Designing a minibinder against an M15 family peptidase

The site on this M15 family peptidase from Paenibacillus poses a mixed chemical problem. Nonpolar side chains lie among positively charged ones and beside exposed loop backbone, so a binder has to cover a greasy surface without stranding polar groups that would otherwise bond to water.

Target sequence: MKKVATLEEIKARSAPAFLNLNPALKYAGEKLIERCYERGVEIRITWGYRSAAQQQEMYKQGRTAASKAKGEKVVTQAKPGESNHNYGLAVDFVRIKGRYNMIADIDHDGIADWIEVVTQAKLLGSAWGGDRKSFKDYPHFEMMFRPDN

Starting binder, 94 residues: MEKLSKKDKKALEKNLLYLAKNAKVDMSKKDVKKIAKKAAKKLDKGASAEEVLAFLKESFPGVDIDAFLLQQYFFLPYPFQEALVKAYPELAAQ

The predicted pose of the binder on its target:
């Protein structure tokens, strides 16, 4: 029988991603974890704020000779300043299958759990990257801004 | 206590319509507009912003009104801004 993670344990997995995040988005992200947990869905916020230096290091992966020699893959197309993460205005998430780690159990409910996460994020007032018209970013949530007046 | 301006009432209405559209709540635009008007009227009659936030929460089941309004903070009429700062003092340091 799997040990049931507490809400506090699940929040702790995401806490590093909330450092330097816009406070309203941090509040929404913490509530998202809580609301998903209440519904049997465990998530982790994998990244929030990224500094320009962090973005540069990510951008270099898979592109420099040293990185290629280590077998590292390209992980982003965004240069410093080209990501909303660089301004603390966005977060990414993953579903955690099973409570023990990032080891995912493939199940038939994966799509339903994904929809549940999106539903809860929208009820918290966050905008979903999957609703974009020109480029979809399915793990991405950001601060919801009122459209131009 | 000052009544909400016409501009403030319109801003509240726009924010709630945007929430309903984004969250895909099962409510017509007409129903959302009625809720916005009632909320504004309650403030004009002296209800506290906390009382009006409770009304909005009841009116939009499943929505976290506080989280939504925090993300819309700079577009809100002053009474809601004030109530949110009181409820979430860590944000007052921003």
């Amino acid at each position: 029988m799997k040990k049931v993670a507490t809400l506090e344990e699940i929040k702790a997995r995401s806490a590093p991603a909330f450092l330097n995040l816009n406070p309203a988005l941090k509040y929404a992200g913490e509530k998202l974890i809580e609301r998903c947990y209440e519904r049997g869905v465990e998530i982790r916020i994998t990244w929030g704020y990224r500094s320009a230096a962090q973005q540069q290091e990510m951008y270099k992966q898979g592109r420099t000779a040293a990185s290629k020699a280590k077998g590292e893959k390209v992980v982003t197309q965004a240069k410093p300043g080209e990501s909303n993460h660089n301004y603390g205005l966005a977060v990414d998430f993953v579903r955690i299958k099973g409570r023990y780690n990032m080891i995912a159990d493939i199940d038939h409910d994966g799509i339903a759990d994904w929809i549940e996460v999106v539903t809860q994020a929208k009820l918290l007032g966050s905008a979903w990257g999957g609703d974009r018209k020109s480029f979809k970013d399915y793990p991405h949530f950001e601060m919801m801004f009122r459209p131009d007046n | 206590m000052e009544k909400l301006s016409k501009k403030d009432k319109k801003a509240l209405e726009k924010n709630l319509l945007y929430l309903a559209k984004n969250a895909k709540v099962d409510m017509s635009k007409k129903d959302v507009k009625k809720i916005a008007k009632k909320a504004a009227k309650k403030l004009d009659k002296g209800a506290s912003a906390e009382e009006v936030l409770a009304f909005l929460k009841e009116s939009f089941p499943g929505v976290d009104i506080d989280a939504f309004l925090l993300q819309q903070y700079f577009f809100l009429p002053y009474p809601f801004q004030e109530a949110l700062v009181k409820a979430y003092p860590e944000l007052a340091a921003q």

All the structures and effects on binding described here are computed, not measured.

Step 1. With A23F, F68L and Q94D present, the binder's hold is predicted to loosen. Originally, Ala23 rests on the target's Leu123, Phe68 on its Gly125 and Met144, and Gln94 on its Pro23. The variant cannot be placed reliably, so the loss cannot be traced to one contact. The starting design stays.

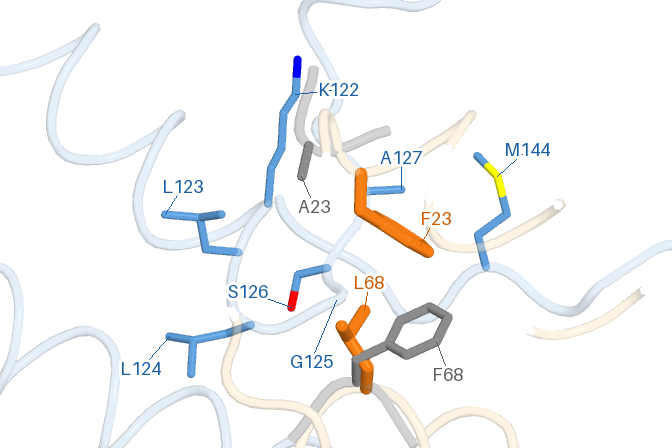
F68L and A23F, with old side chains gray and new ones orange, near target Leu123, Gly125 and Met144 in blue. The close-ups each come from a single predicted structure, whose polar contacts are dashed; only those that persist from model to model count as bonds in the text.

Step 2. The binder bearing A67V and Q71I is predicted to underperform the starting design and is dropped. Ala67 sits against target Tyr27 and Leu124, while Gln71 hydrogen-bonds to that leucine's backbone. No dependable complex emerges, but isoleucine cannot make this bond, and both beta-branched replacements may suit the binder's fourth helix poorly.

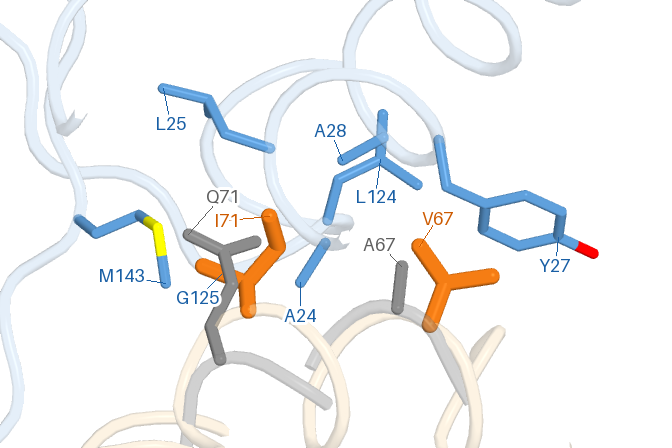
Q71I and A67V beside target Tyr27, Leu124 and Met143.

Step 3. The D64S and Q72Y variant, modelled with the target, seems a weaker binder and is set aside. Asp64 pairs backbone to backbone with target Leu123, and Gln72 bonds to the backbone of target Met144. Tyrosine may be too bulky to replace that glutamine, although the variant's placement is too uncertain to tell.

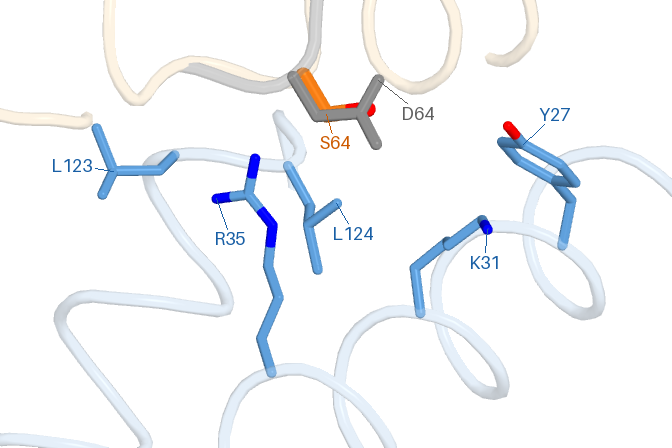
D64S near target Lys31, Leu123 and Leu124.

Step 4. D64S with I65M brings a predicted affinity gain, and both are carried forward. Ser64 keeps the backbone bond to target Leu123 and the contact with Leu124, while binder position 65 has no steady target contact before or after. The binder's Ala23 now also meets target Lys122, but the contacts do little to explain the gain.

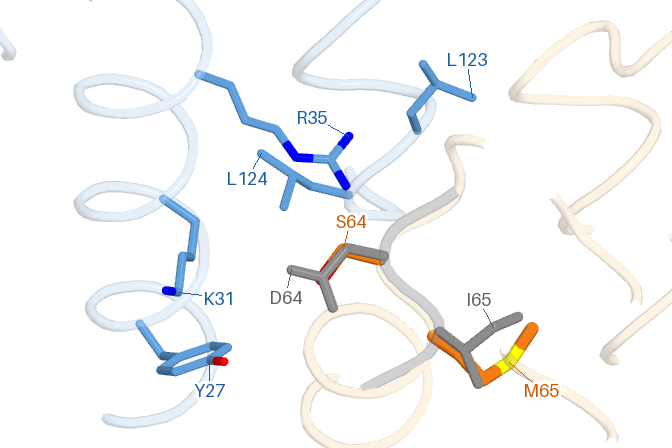
D64S and I65M with target Tyr27, Leu123 and Leu124.

Step 5. Together, L19M and V63A lower computed affinity and are not kept. Leu19 only grazes the target and methionine finds no steady contact, while either residue at binder position 63 just brushes target Arg35 and Leu123. The cost may be indirect, since the binder's Tyr88 stops packing against target Tyr27.

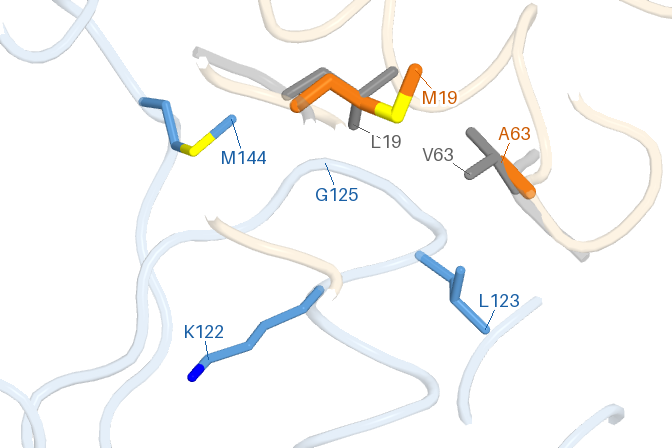
V63A and L19M near target Lys122, Leu123 and Met144.

Step 6. With S64D, D66W and Q71N in place, the hold is predicted to tighten greatly, making this the best design so far. The binder shifts on the site. Asn71 keeps glutamine's hydrogen bonds to the target's Leu124 backbone and Ser126, but lies against target Ala28 and Gly125 instead of Ala24 and Met143. Trp66 leans on target Tyr27, which aspartate hardly reached, and the restored Asp64 lacks the backbone bond to target Leu123. In the binder's first helix, Asp8 gains a salt bridge to target Arg146, and Ala11 settles against the same arginine. The shorter amide at 71 may encourage this new seating, but no mutation can be credited separately.

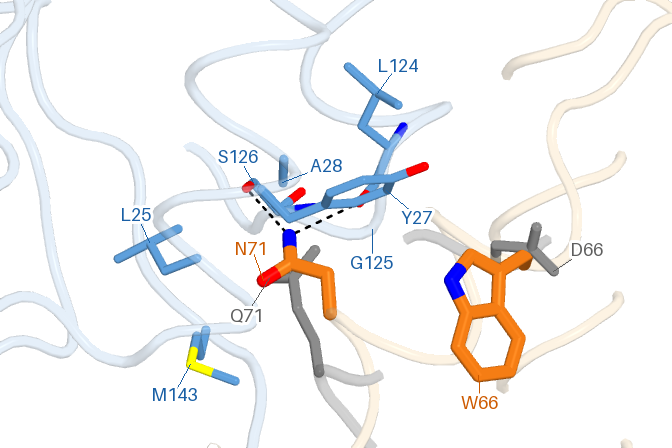
Q71N and D66W with target Tyr27, Ala28, Leu124 and Ser126.

Step 7. The binder bearing N22Y and F74T is predicted to fall far short of the best design so far. Asn22 lies against target Lys122 and Leu123, and Phe74 covers target Leu89, Met143 and Phe145. The variant has no trustworthy pose, but threonine would plausibly uncover that nonpolar patch, and tyrosine may crowd its neighbours.

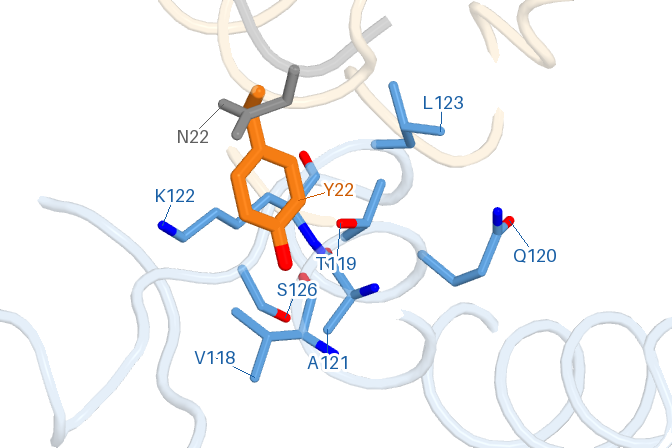
N22Y, laid onto the earlier design's pose, near target Lys122 and Leu123.

Step 8. Modelled in the complex, the W66E variant appears to bind more strongly, and it is carried forward. The tryptophan's contact with target Tyr27 disappears, as does that of binder Leu70, and Glu66 finds no steady partner on the target. In exchange, the binder's Asp64 forms a salt bridge with target Lys31, its Asn71 reaches target Leu25, and its Leu91 pairs backbones with target Ala24. Removing the large ring may let these neighbours settle better.

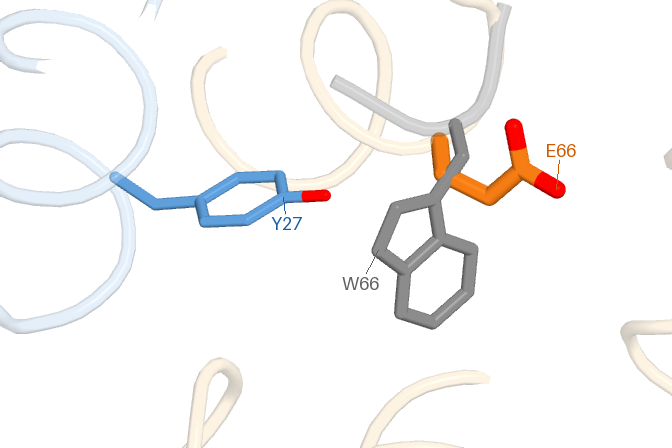
W66E beside target Tyr27.

Step 9. For A11K with E90A, the prediction is a large affinity loss, with no reliable placement. Glu90 scarcely reaches target Pro23, whereas Ala11 sits directly against target Arg146. A long, positive lysine beside that arginine is the likelier problem, though it is not tested alone.

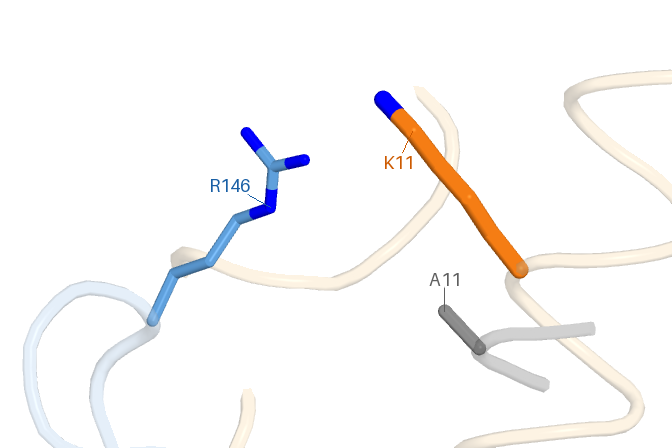
A11K beside target Arg146.

Step 10. Combining L19R, D64T and F68I sharply lowers computed affinity and leaves the pose unresolved. Each mutation has a plausible cost. Arginine puts a charge where Leu19 meets target Leu123, threonine cannot keep the salt bridge to target Lys31, and isoleucine removes the ring lying over target Leu124 and Gly125.

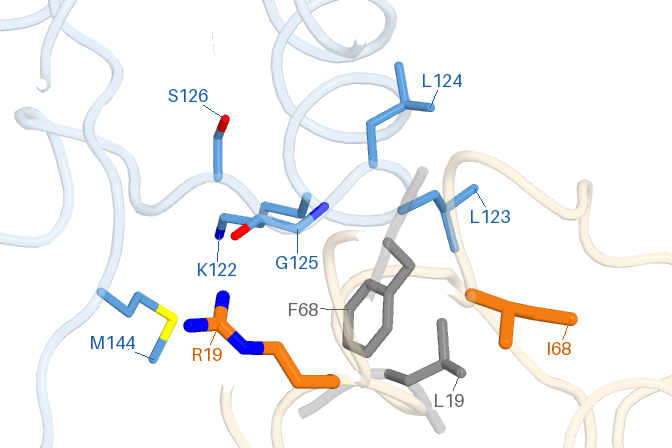
F68I and L19R, laid onto the earlier design's pose, near target Leu123, Leu124 and Gly125.

Step 11. Given D8G, A67W and F68L, the hold is expected to loosen greatly, and no convincing complex is found. Glycine gives up the charge that pairs with target Arg146, and tryptophan may not fit where Ala67 meets target Tyr27. Every replacement of binder Phe68 so far accompanies a loss, though always alongside other mutations.

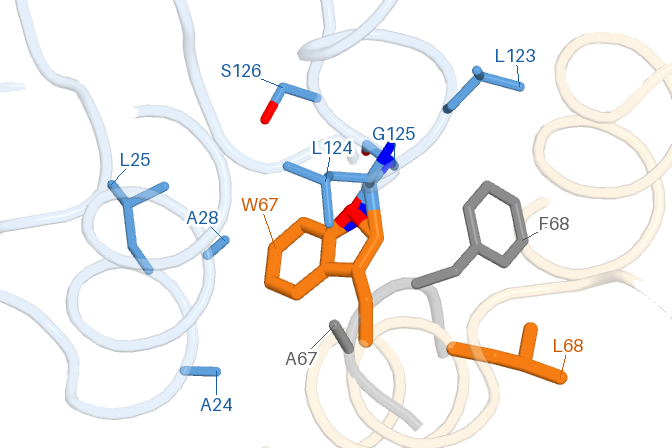
A67W and F68L near target Ala24, Leu124 and Gly125.

Step 12. The binder bearing V63L is predicted to do much worse than the best design so far, and its position on the target becomes uncertain. Val63 only skims target Leu123, so the contacts do not explain so large an effect. Valine may instead help shape the binder loop that carries Asp64.

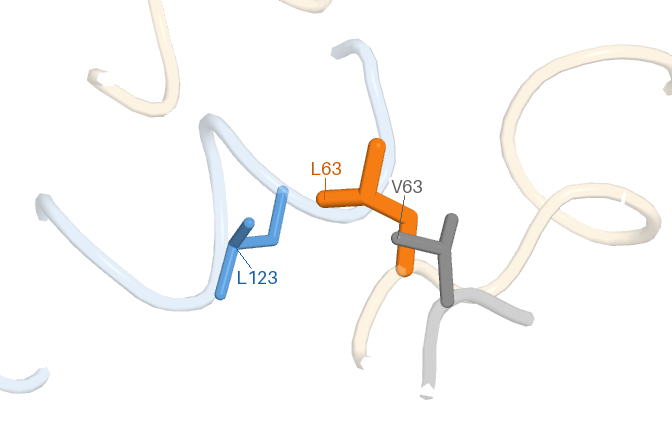
V63L beside target Leu123.

Step 13. As modelled, the N22I and F75I variant looks like a weaker binder. Both isoleucines keep the old partners: target Lys122 and Leu123 for position 22, and target Met144, Phe145 and Arg146 for position 75. However, the binder's Tyr18 loses its bond to target Ser126 and its contact with target Met144, and the salt bridge to target Lys31 breaks. The new shapes seemingly disturb interactions elsewhere.

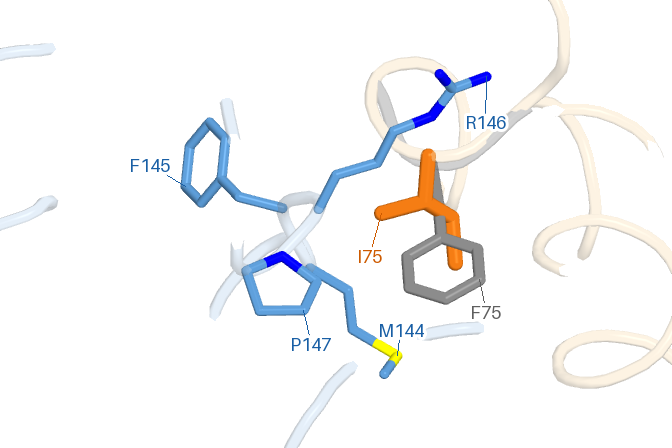
F75I with target Met144, Phe145 and Arg146.

Step 14. N71Q, F75Q and L91F together carry a large predicted loss of affinity. Gln71 keeps both hydrogen bonds but returns to target Ala24 and Met143, Gln75 largely lets go of the target loop that phenylalanine covered, and Phe91 loses the backbone bond to target Ala24. The binder shifts, parting its Asp8 and Ala11 from target Arg146. This partly reverses step 6, suggesting again that side-chain length at 71 influences the seating.

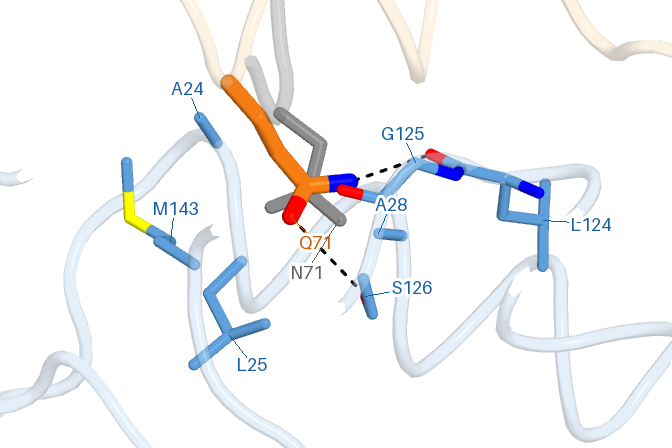
N71Q among target Ala24, Leu124, Ser126 and Met143.

Step 15. The effect of Y18F, L19E and N71H is to cut computed affinity steeply, with no dependable pose. Phenylalanine lacks the hydroxyl for bonding to the target's Ser126 backbone, and glutamate brings a charge against target Leu123. Histidine may also be unable to reproduce asparagine's hydrogen-bond geometry.

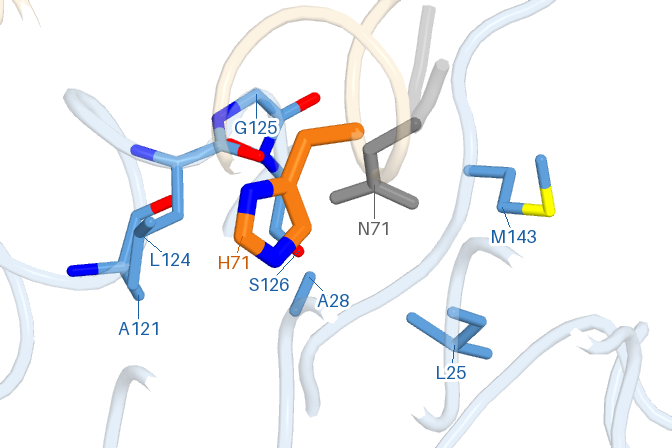
N71H, laid onto the earlier design's pose, near target Leu124, Gly125 and Ser126.

Step 16. With D8K, F68L and N71S present, the hold is predicted to slacken greatly, and the binder again cannot be placed securely. Lys8 would face target Arg146 with a like charge, Leu68 lacks the aromatic face, and Ser71 may be too short to bridge target Leu124 and Ser126.

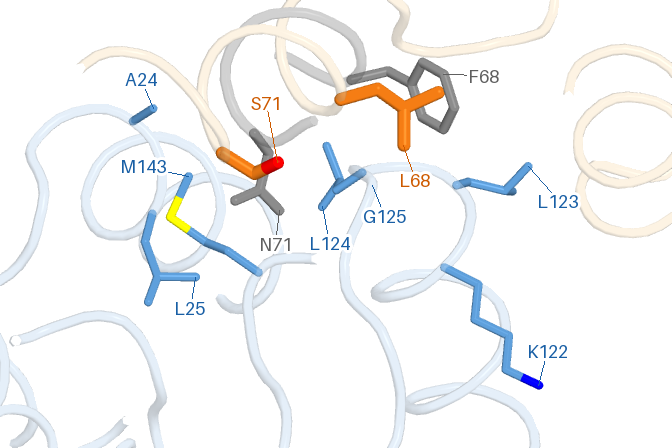
N71S and F68L, laid onto the earlier design's pose, near target Leu25, Leu124 and Gly125.

The best design overall comes from step 8 and differs from the start by I65M, D66E and Q71N. Its interface is modelled with confidence, and it is predicted to bind far better than the starting binder.

Final sequence: MEKLSKKDKKALEKNLLYLAKNAKVDMSKKDVKKIAKKAAKKLDKGASAEEVLAFLKESFPGVDMEAFLLNQYFFLPYPFQEALVKAYPELAAQ

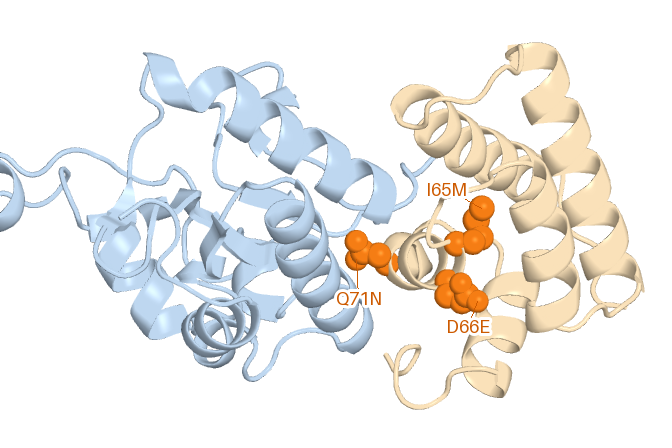
The whole final complex, with the target pale blue, the binder pale orange and side chains that differ from the start as orange spheres.

The predictions favor a binder that offers hydrogen bonds to the target's Leu124 to Ser126 stretch, through a short amide at binder position 71, glutamine at 72 and tyrosine at 18. Nonpolar contacts surround these bonds: phenylalanine at 68 over target Leu124 and Gly125, phenylalanines at 74 and 75 along target Met143 to Arg146, and leucine at 19 on target Leu123. Small alanines suit binder positions 11 and 67, aspartates at 8 and 64 answer target Arg146 and Lys31, and the binder's Asn22 and Leu91 complete the interface.

Single mutations support only two preferences, glutamate over tryptophan at binder position 66 and valine over leucine at 63. More tentatively, the combined mutations argue against positive charge near target Arg146, bulk at the two alanines, charge at binder position 19, and loss of the binder's interface phenylalanines.